# Substitutions in a minibinder against a sigma factor domain protein

The target is an RNA polymerase sigma factor 70 region 4 type 2 domain-containing protein from Eubacteriales.

Target sequence: MTYEEKKEWLRRYRKAAKLEKIKLEEVERYRTDAEHITQVLSPVPGGAGDGQALPRSVERIADAMQAANAQVMECQRICKEILSVMNQTVDIQDYEILYLRYIGDKKWEQIAVKMGMDVSRVYRRHKRAVKALDIPECQ

Starting binder: ESRALILVKIALFLIVAEIYLGAIRRGESDEGKTNDPSLVDEAMRLIREAFRDPESEKVPEQIAEVRRLAEKMVRKNQEDLLIEMIKIL

Predicted starting complex, target first:
Amino acid sequence: MTYEEKKEWLRRYRKAAKLEKIKLEEVERYRTDAEHITQVLSPVPGGAGDGQALPRSVERIADAMQAANAQVMECQRICKEILSVMNQTVDIQDYEILYLRYIGDKKWEQIAVKMGMDVSRVYRRHKRAVKALDIPECQ
Amino acid sequence: ESRALILVKIALFLIVAEIYLGAIRRGESDEGKTNDPSLVDEAMRLIREAFRDPESEKVPEQIAEVRRLAEKMVRKNQEDLLIEMIKIL
């Protein structure tokens, strides 16, 4: 794999985590809609309409939650894969740079501050560390 | 708001919703229905306890017990009370 391909492979967790957040926000929107339904409905069985508004609302939330849960599990799988590869990095400072960048999703300036080094040194160490990774190609 | 709380809410919601929807699909009957709230009250107590400490080692057991209580509620024709659990999830 090229250096650019290795960076893209390492960016998979950030992409998966962003999608996870979107899925969780979708759950919250459906839950809010359901709260309006339950707040208006009489406690008497067979309420207004065809009597299926509440079960349909519950089903929609459950579907959204199943999708969100699947994405949470995918994020965990991706994170474990990336951490397994990053364990090849022997230098503790290089490992921390990779972790802050690809797991912690920190900006370069934040990493430089955290590590107590200038940004150009962070860039150089990052590039060296990524090039040194042996990432299994397509399975 | 924490990641642990979100995951507990998802797990509990999916369990209770599955049981509720399954019961609704079979149809509701007034025959043999009981309105003793002791099962739903205990299930809601466990849910609130799990929400209070979502990282506790007890949470898997609490989730499993909520499942058992919800299934028992359906056997006692109390599926309409499952809505009370859904409202707090």

All structures and binding outcomes described here are computed predictions, not measurements.

## 1. L89->N

Introduced into the starting binder, our first parent sequence, L89->N produces a large predicted loss in binding. L89 ends the binder chain and makes a backbone hydrogen bond to target R31. With asparagine there, the model cannot place the binder reliably. Asparagine has the same backbone atoms, so the loss may reflect a need for leucine's nonpolar side chain.

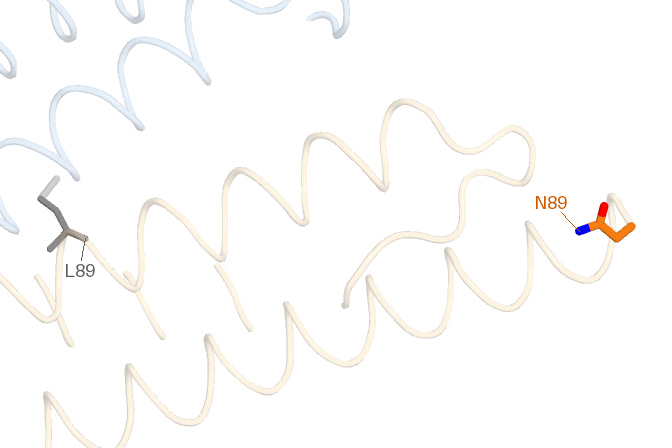
L89->N on the parent's pose, with the old side chain gray and the new one orange; target residues, blue in close-ups, are too distant to appear here. The close-ups each come from a single predicted structure, whose polar contacts are dashed; some don't hold up in repeat predictions, and the text doesn't count them.

## 2. L21->I/I86->H

For the binder in complex with the target, L21->I/I86->H is predicted to be a strongly affinity-reducing change. Binder L21, in helix 1, rests against target P55, V58 and E59, and binder I86, in helix 4, also meets V58. The variant has no dependable bound structure. Branching nearer the backbone at 21 or a polar ring at 86 could each spoil the fit around V58.

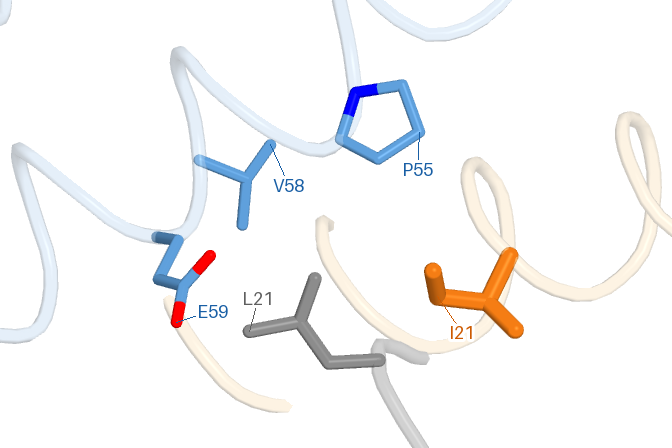
L21->I overlaid on the parent's pose, beside target P55, V58 and E59.

## 3. I10->F/F13->L

I10->F/F13->L in the binder is expected to lower affinity sharply. In helix 1, I10 lies against target M65 and N69, while F13 covers target I61, A62 and M65. Both replacements are hydrophobic, yet no convincing complex emerges. Shape therefore seems to matter around M65, although neither substitution can be blamed individually.

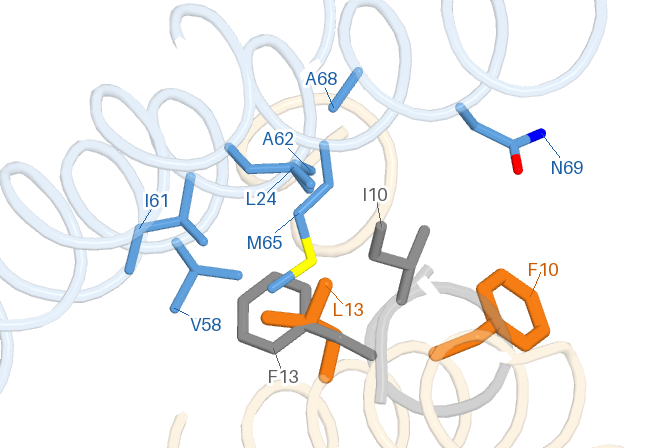
I10->F/F13->L on the parent's pose, with target residues including I61, A62, M65 and N69.

## 4. Y20->E

Taken on its own, Y20->E appears in the model to disfavor binding heavily. The helix 1 tyrosine lies on target P55 and V58, and without it the binder's placement becomes uncertain. Glutamate probably fails because it offers a charge, costly to strip of water, where a broad ring covered nonpolar side chains.

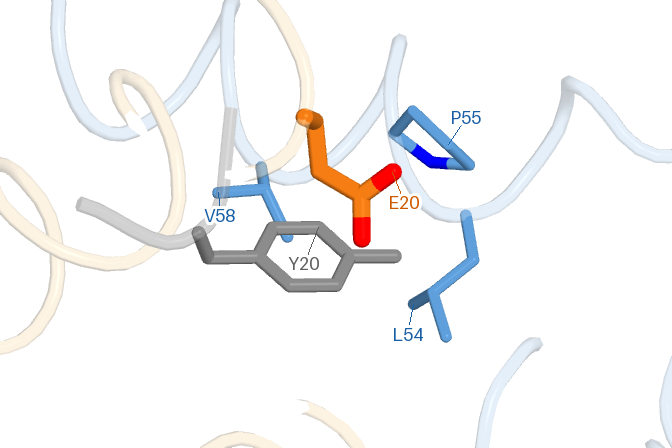
Y20->E on the parent's pose, near target L54, P55 and V58.

## 5. I83->N/K87->G

Following I83->N/K87->G, the binder is predicted to bind much more weakly. In helix 4, I83 contacts target L54, while K87 only grazes target T38. The variant yields no trustworthy pose. Asparagine may forfeit a hydrophobic contact and glycine may loosen the helix, but the two effects cannot be separated.

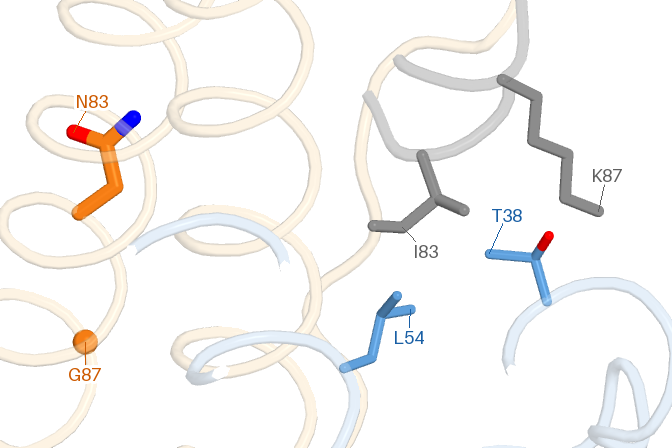
I83->N/K87->G on the parent's pose, with target T38 and L54.

## 6. R25->K

Introduced into the parent sequence, R25->K produces essentially no change in predicted binding. Binder R25, in helix 1, forms a salt bridge with target E59. Lysine keeps the charge but finds no lasting partner, which suggests that the bridge contributes little, as is common for ion pairs exposed to water. The parent keeps arginine.

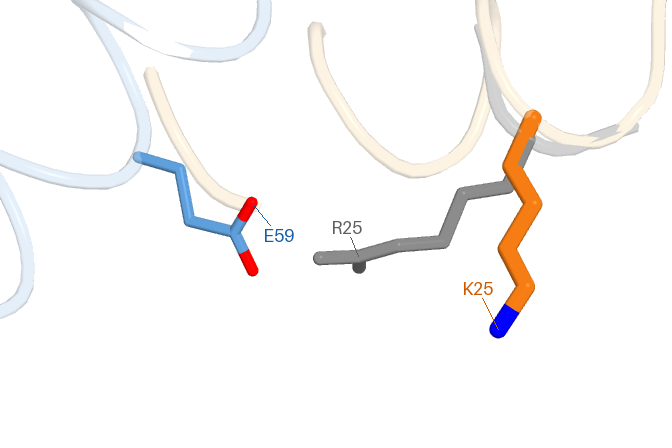
R25->K beside target E59.

## 7. L89->E

In the modelled complex, L89->E is a strongly affinity-reducing change. The parent's terminal leucine has its backbone hydrogen bond to target R31, whereas the variant cannot be positioned with confidence. Glutamate might seem a natural partner for arginine, but two polar replacements have now failed, pointing toward a role for the nonpolar side chain.

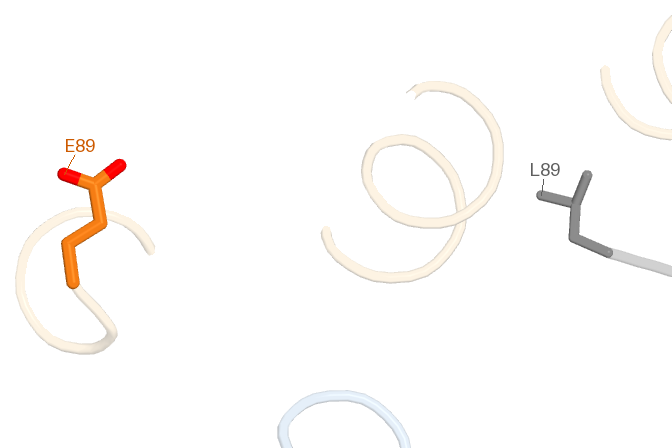
L89->E on the parent's pose, with no target residue near enough to draw.

## 8. I6->W/I24->L

I6->W/I24->L in the binder is expected to lower affinity greatly. These residues sit toward opposite ends of helix 1, with binder I6 against target L24 and binder I24 against target P55. No reliable arrangement is found for the variant. Crowding by the bulky tryptophan is plausible, though the subtler shape change at 24 may also count.

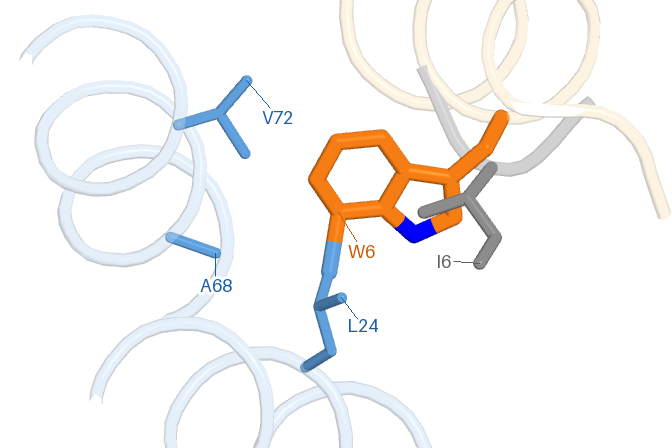
I6->W with target L24, A68 and V72.

## 9. Y20->R/I24->Q

Taken as a pair, Y20->R/I24->Q appears to disfavor computed binding severely. Binder Y20 and I24 both contact target P55, and Y20 also reaches target V58. With charged and polar replacements, the model settles on no clear complex. Together with Y20->E, this suggests that the patch prefers nonpolar cover, although arginine is not tested alone.

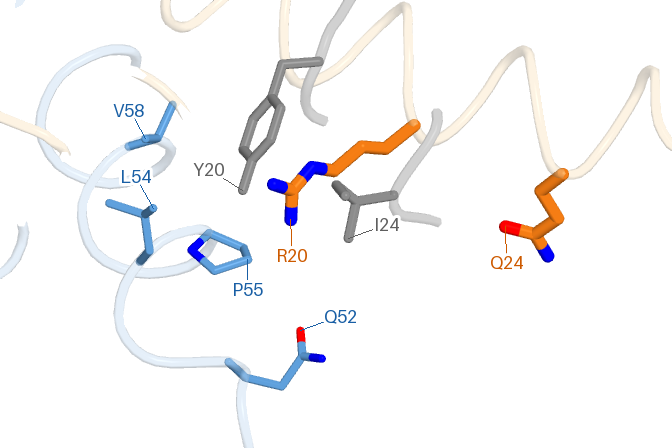
Y20->R/I24->Q on the parent's pose, near target Q52, L54, P55 and V58.

## 10. F13->E

Following F13->E, the binder is predicted to hold the target far more weakly. The ring that covered target I61, A62 and M65 gives way to a carboxylate, and the binding mode is no longer well defined. Burying a charge against these nonpolar residues is the likely cost. The starting binder remains the parent sequence.

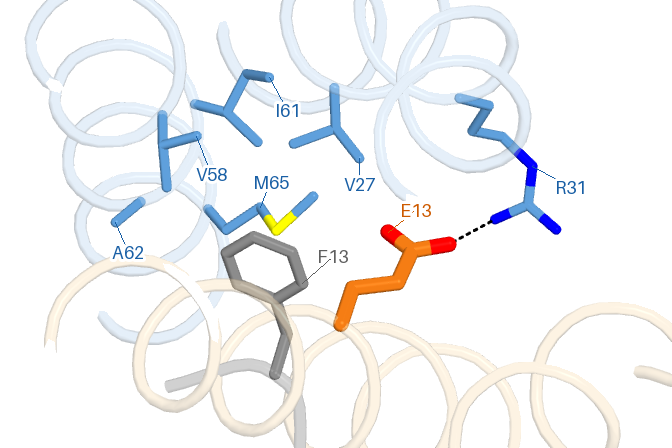
F13->E among target V27, R31, V58, I61, A62 and M65.

## 11. L14->Q

Introduced into the parent sequence, L14->Q produces a large predicted gain in binding. Binder L14, in helix 1, leans on target A62, M65 and Q66. Glutamine keeps the contact with A62 and adds a hydrogen bond to its backbone. Elsewhere, binder R3 gains a hydrogen bond to target Y13 and packing against target Y13 and V72, while binder Y20 loses target P55.

An amide can donate a hydrogen bond to a backbone carbonyl, which leucine's side chain cannot, and this directional link may seat the helix better. The variant becomes the parent sequence.

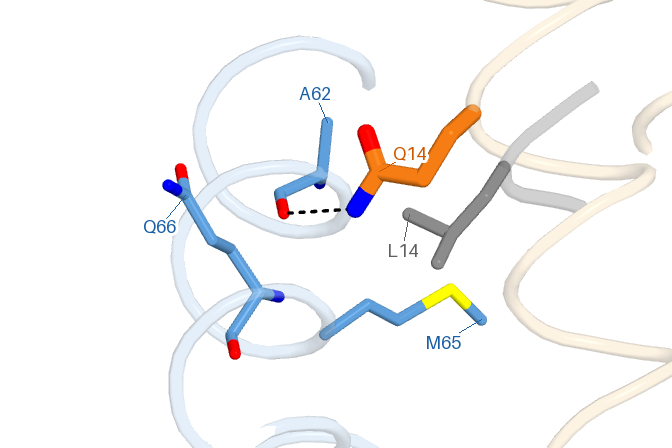
L14->Q with target A62, M65 and Q66.

## 12. N35->S/E49->R

For the bound complex, N35->S/E49->R is predicted to be roughly affinity-neutral. Binder position 35 lies in a loop and 49 in helix 2. Neither engages the target consistently before or after, which probably explains why even a charge reversal is tolerated. The pair is not carried forward.

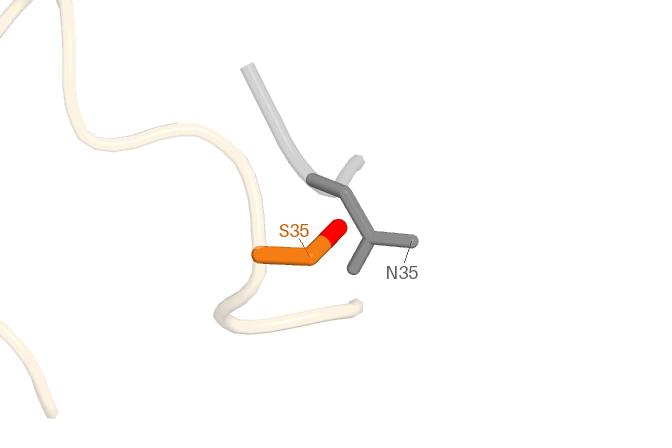
N35->S, with no target residue within drawing range.

## 13. I10->F/A17->I

I10->F/A17->I in the binder is expected to lower affinity by a wide margin. Both helix 1 side chains grow. F10 retains isoleucine's contacts with target M65, A68 and N69 and adds target L24. I17 presses on target V58 and A62, where alanine only brushed V58, and binder K87 gains target T38.

However, binder F13 and Q14 lose their packing against A62, and binder I86 loses V58. The added bulk may displace better-fitting neighbors, so new contacts need not mean improvement. I10->F has now appeared in two losing variants, but never alone.

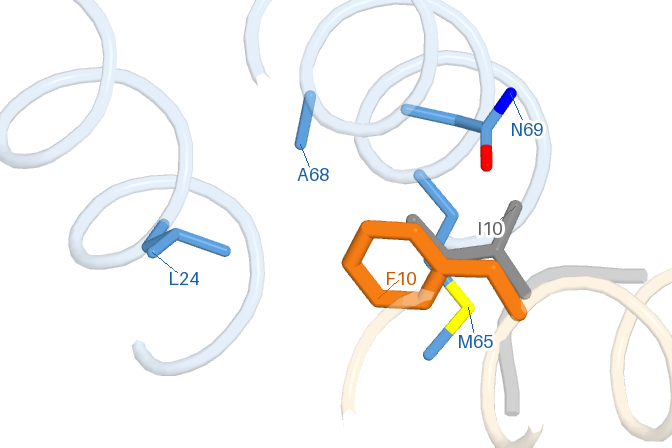
I10->F with target L24, M65, A68 and N69.

## 14. Q14->K

Taken on its own, Q14->K appears to disfavor modelled binding strongly. Lysine loses both the hydrogen bond and the packing at target A62, and forms no stable contact in their place. Since glutamine outperforms both leucine and lysine, its advantage probably comes from a neutral amide of suitable reach rather than from polarity alone. The parent keeps Q14.

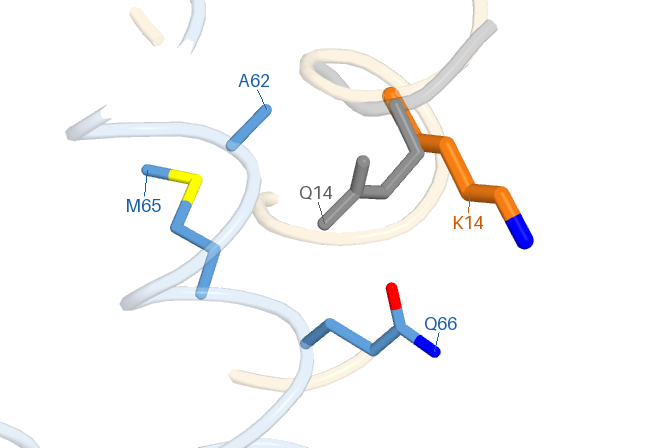
Q14->K near target A62, M65 and Q66.

## 15. G32->D/V74->T

Following G32->D/V74->T, the binder is predicted to bind more strongly. Both positions lie in binder loops, with no persistent target contact before or after. Elsewhere, binder F13, Y20 and E79 gain packing against target V58, P55 and L54, respectively. Binder L7 loses target M73, I86 loses target V58, and L89 loses its backbone hydrogen bond to target R31.

These exchanges do not clearly explain the gain, though altered loops might adjust how the helices sit. Both substitutions enter the parent sequence.

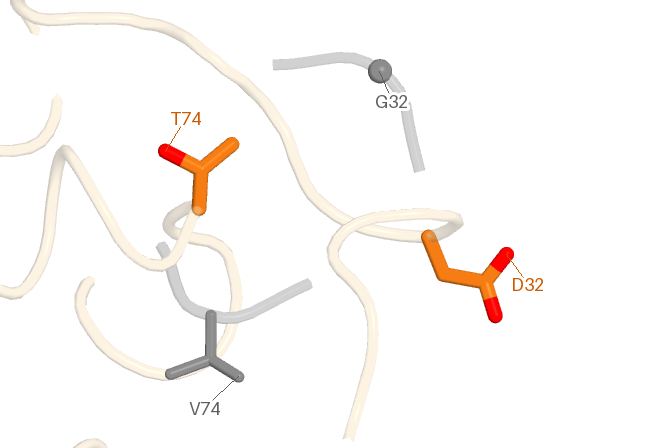
G32->D/V74->T, with the old binder laid onto the new pose and no target residue close enough to show.

## 16. F13->L/L21->A

Introduced into the parent sequence, F13->L/L21->A produces a large loss in computed binding. Binder L13 keeps target V58 and M65 but gives up I61 and A62. Binder A21 keeps target P55 and makes a backbone hydrogen bond to target Q52, but loses V58 and E59.

The pose also shifts: binder R3 leaves target Y13, E20 and V72 for M73, and binder I6 and K9 meet target M65. Shrinking two large side chains together probably lets helix 1 slip. The variant is dropped.

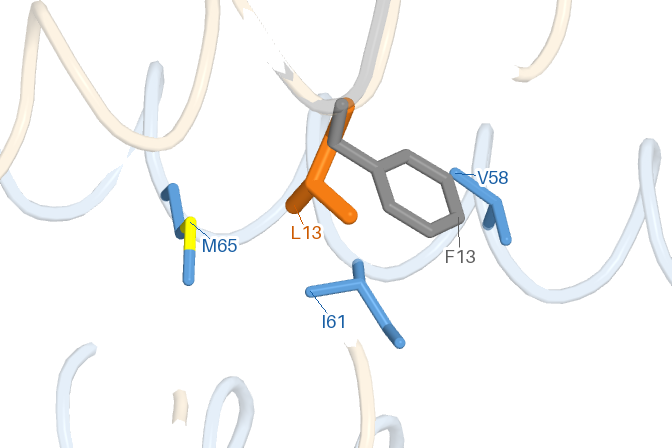
F13->L, with the old binder laid onto the new pose, beside target V58, I61 and M65.

## The best design and what the target favors

The best design carries L14->Q/G32->D/V74->T. Its interface is modelled with confidence, and it is predicted to bind far better than the starting binder.

Final sequence: ESRALILVKIALFQIVAEIYLGAIRRGESDEDKTNDPSLVDEAMRLIREAFRDPESEKVPEQIAEVRRLAEKMTRKNQEDLLIEMIKIL

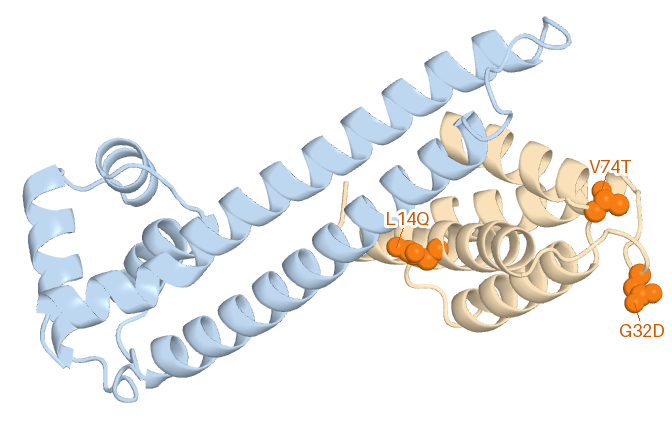
The final complex, with the target pale blue, the binder pale orange and the side chains from L14->Q/G32->D/V74->T as orange spheres.

The predictions favor a closely fitted, mostly nonpolar face on binder helix 1. I6, L7 and I10 supply aliphatic packing against target L24, M65, A68, N69 and V72. An aromatic F13 spans target V58, I61, A62 and M65, while the Y20 ring and aliphatic L21 and I24 cover the patch around target P55 and V58. Polar contacts complete this face: a neutral amide at 14 bonds to the backbone of target A62, and R3, never substituted here, pairs with target Y13 and E20.

Binder helix 4 and the chain end add hydrophobic support, with L82 on target V58, I83 on T38 and L54, I86 on A34, E35 and I61, and L89 on R31 and M65. The binder loop residues D32 and T74 are favored as a pair.

In the binder, the predictions argue against glutamate at 13 or 20, lysine at 14, and asparagine or glutamate at 89. Paired substitutions also warn, with less certainty about each position, against extra bulk at 6, 10 and 17, smaller side chains at 13 and 21, and polar replacements at 24, 83 and 86.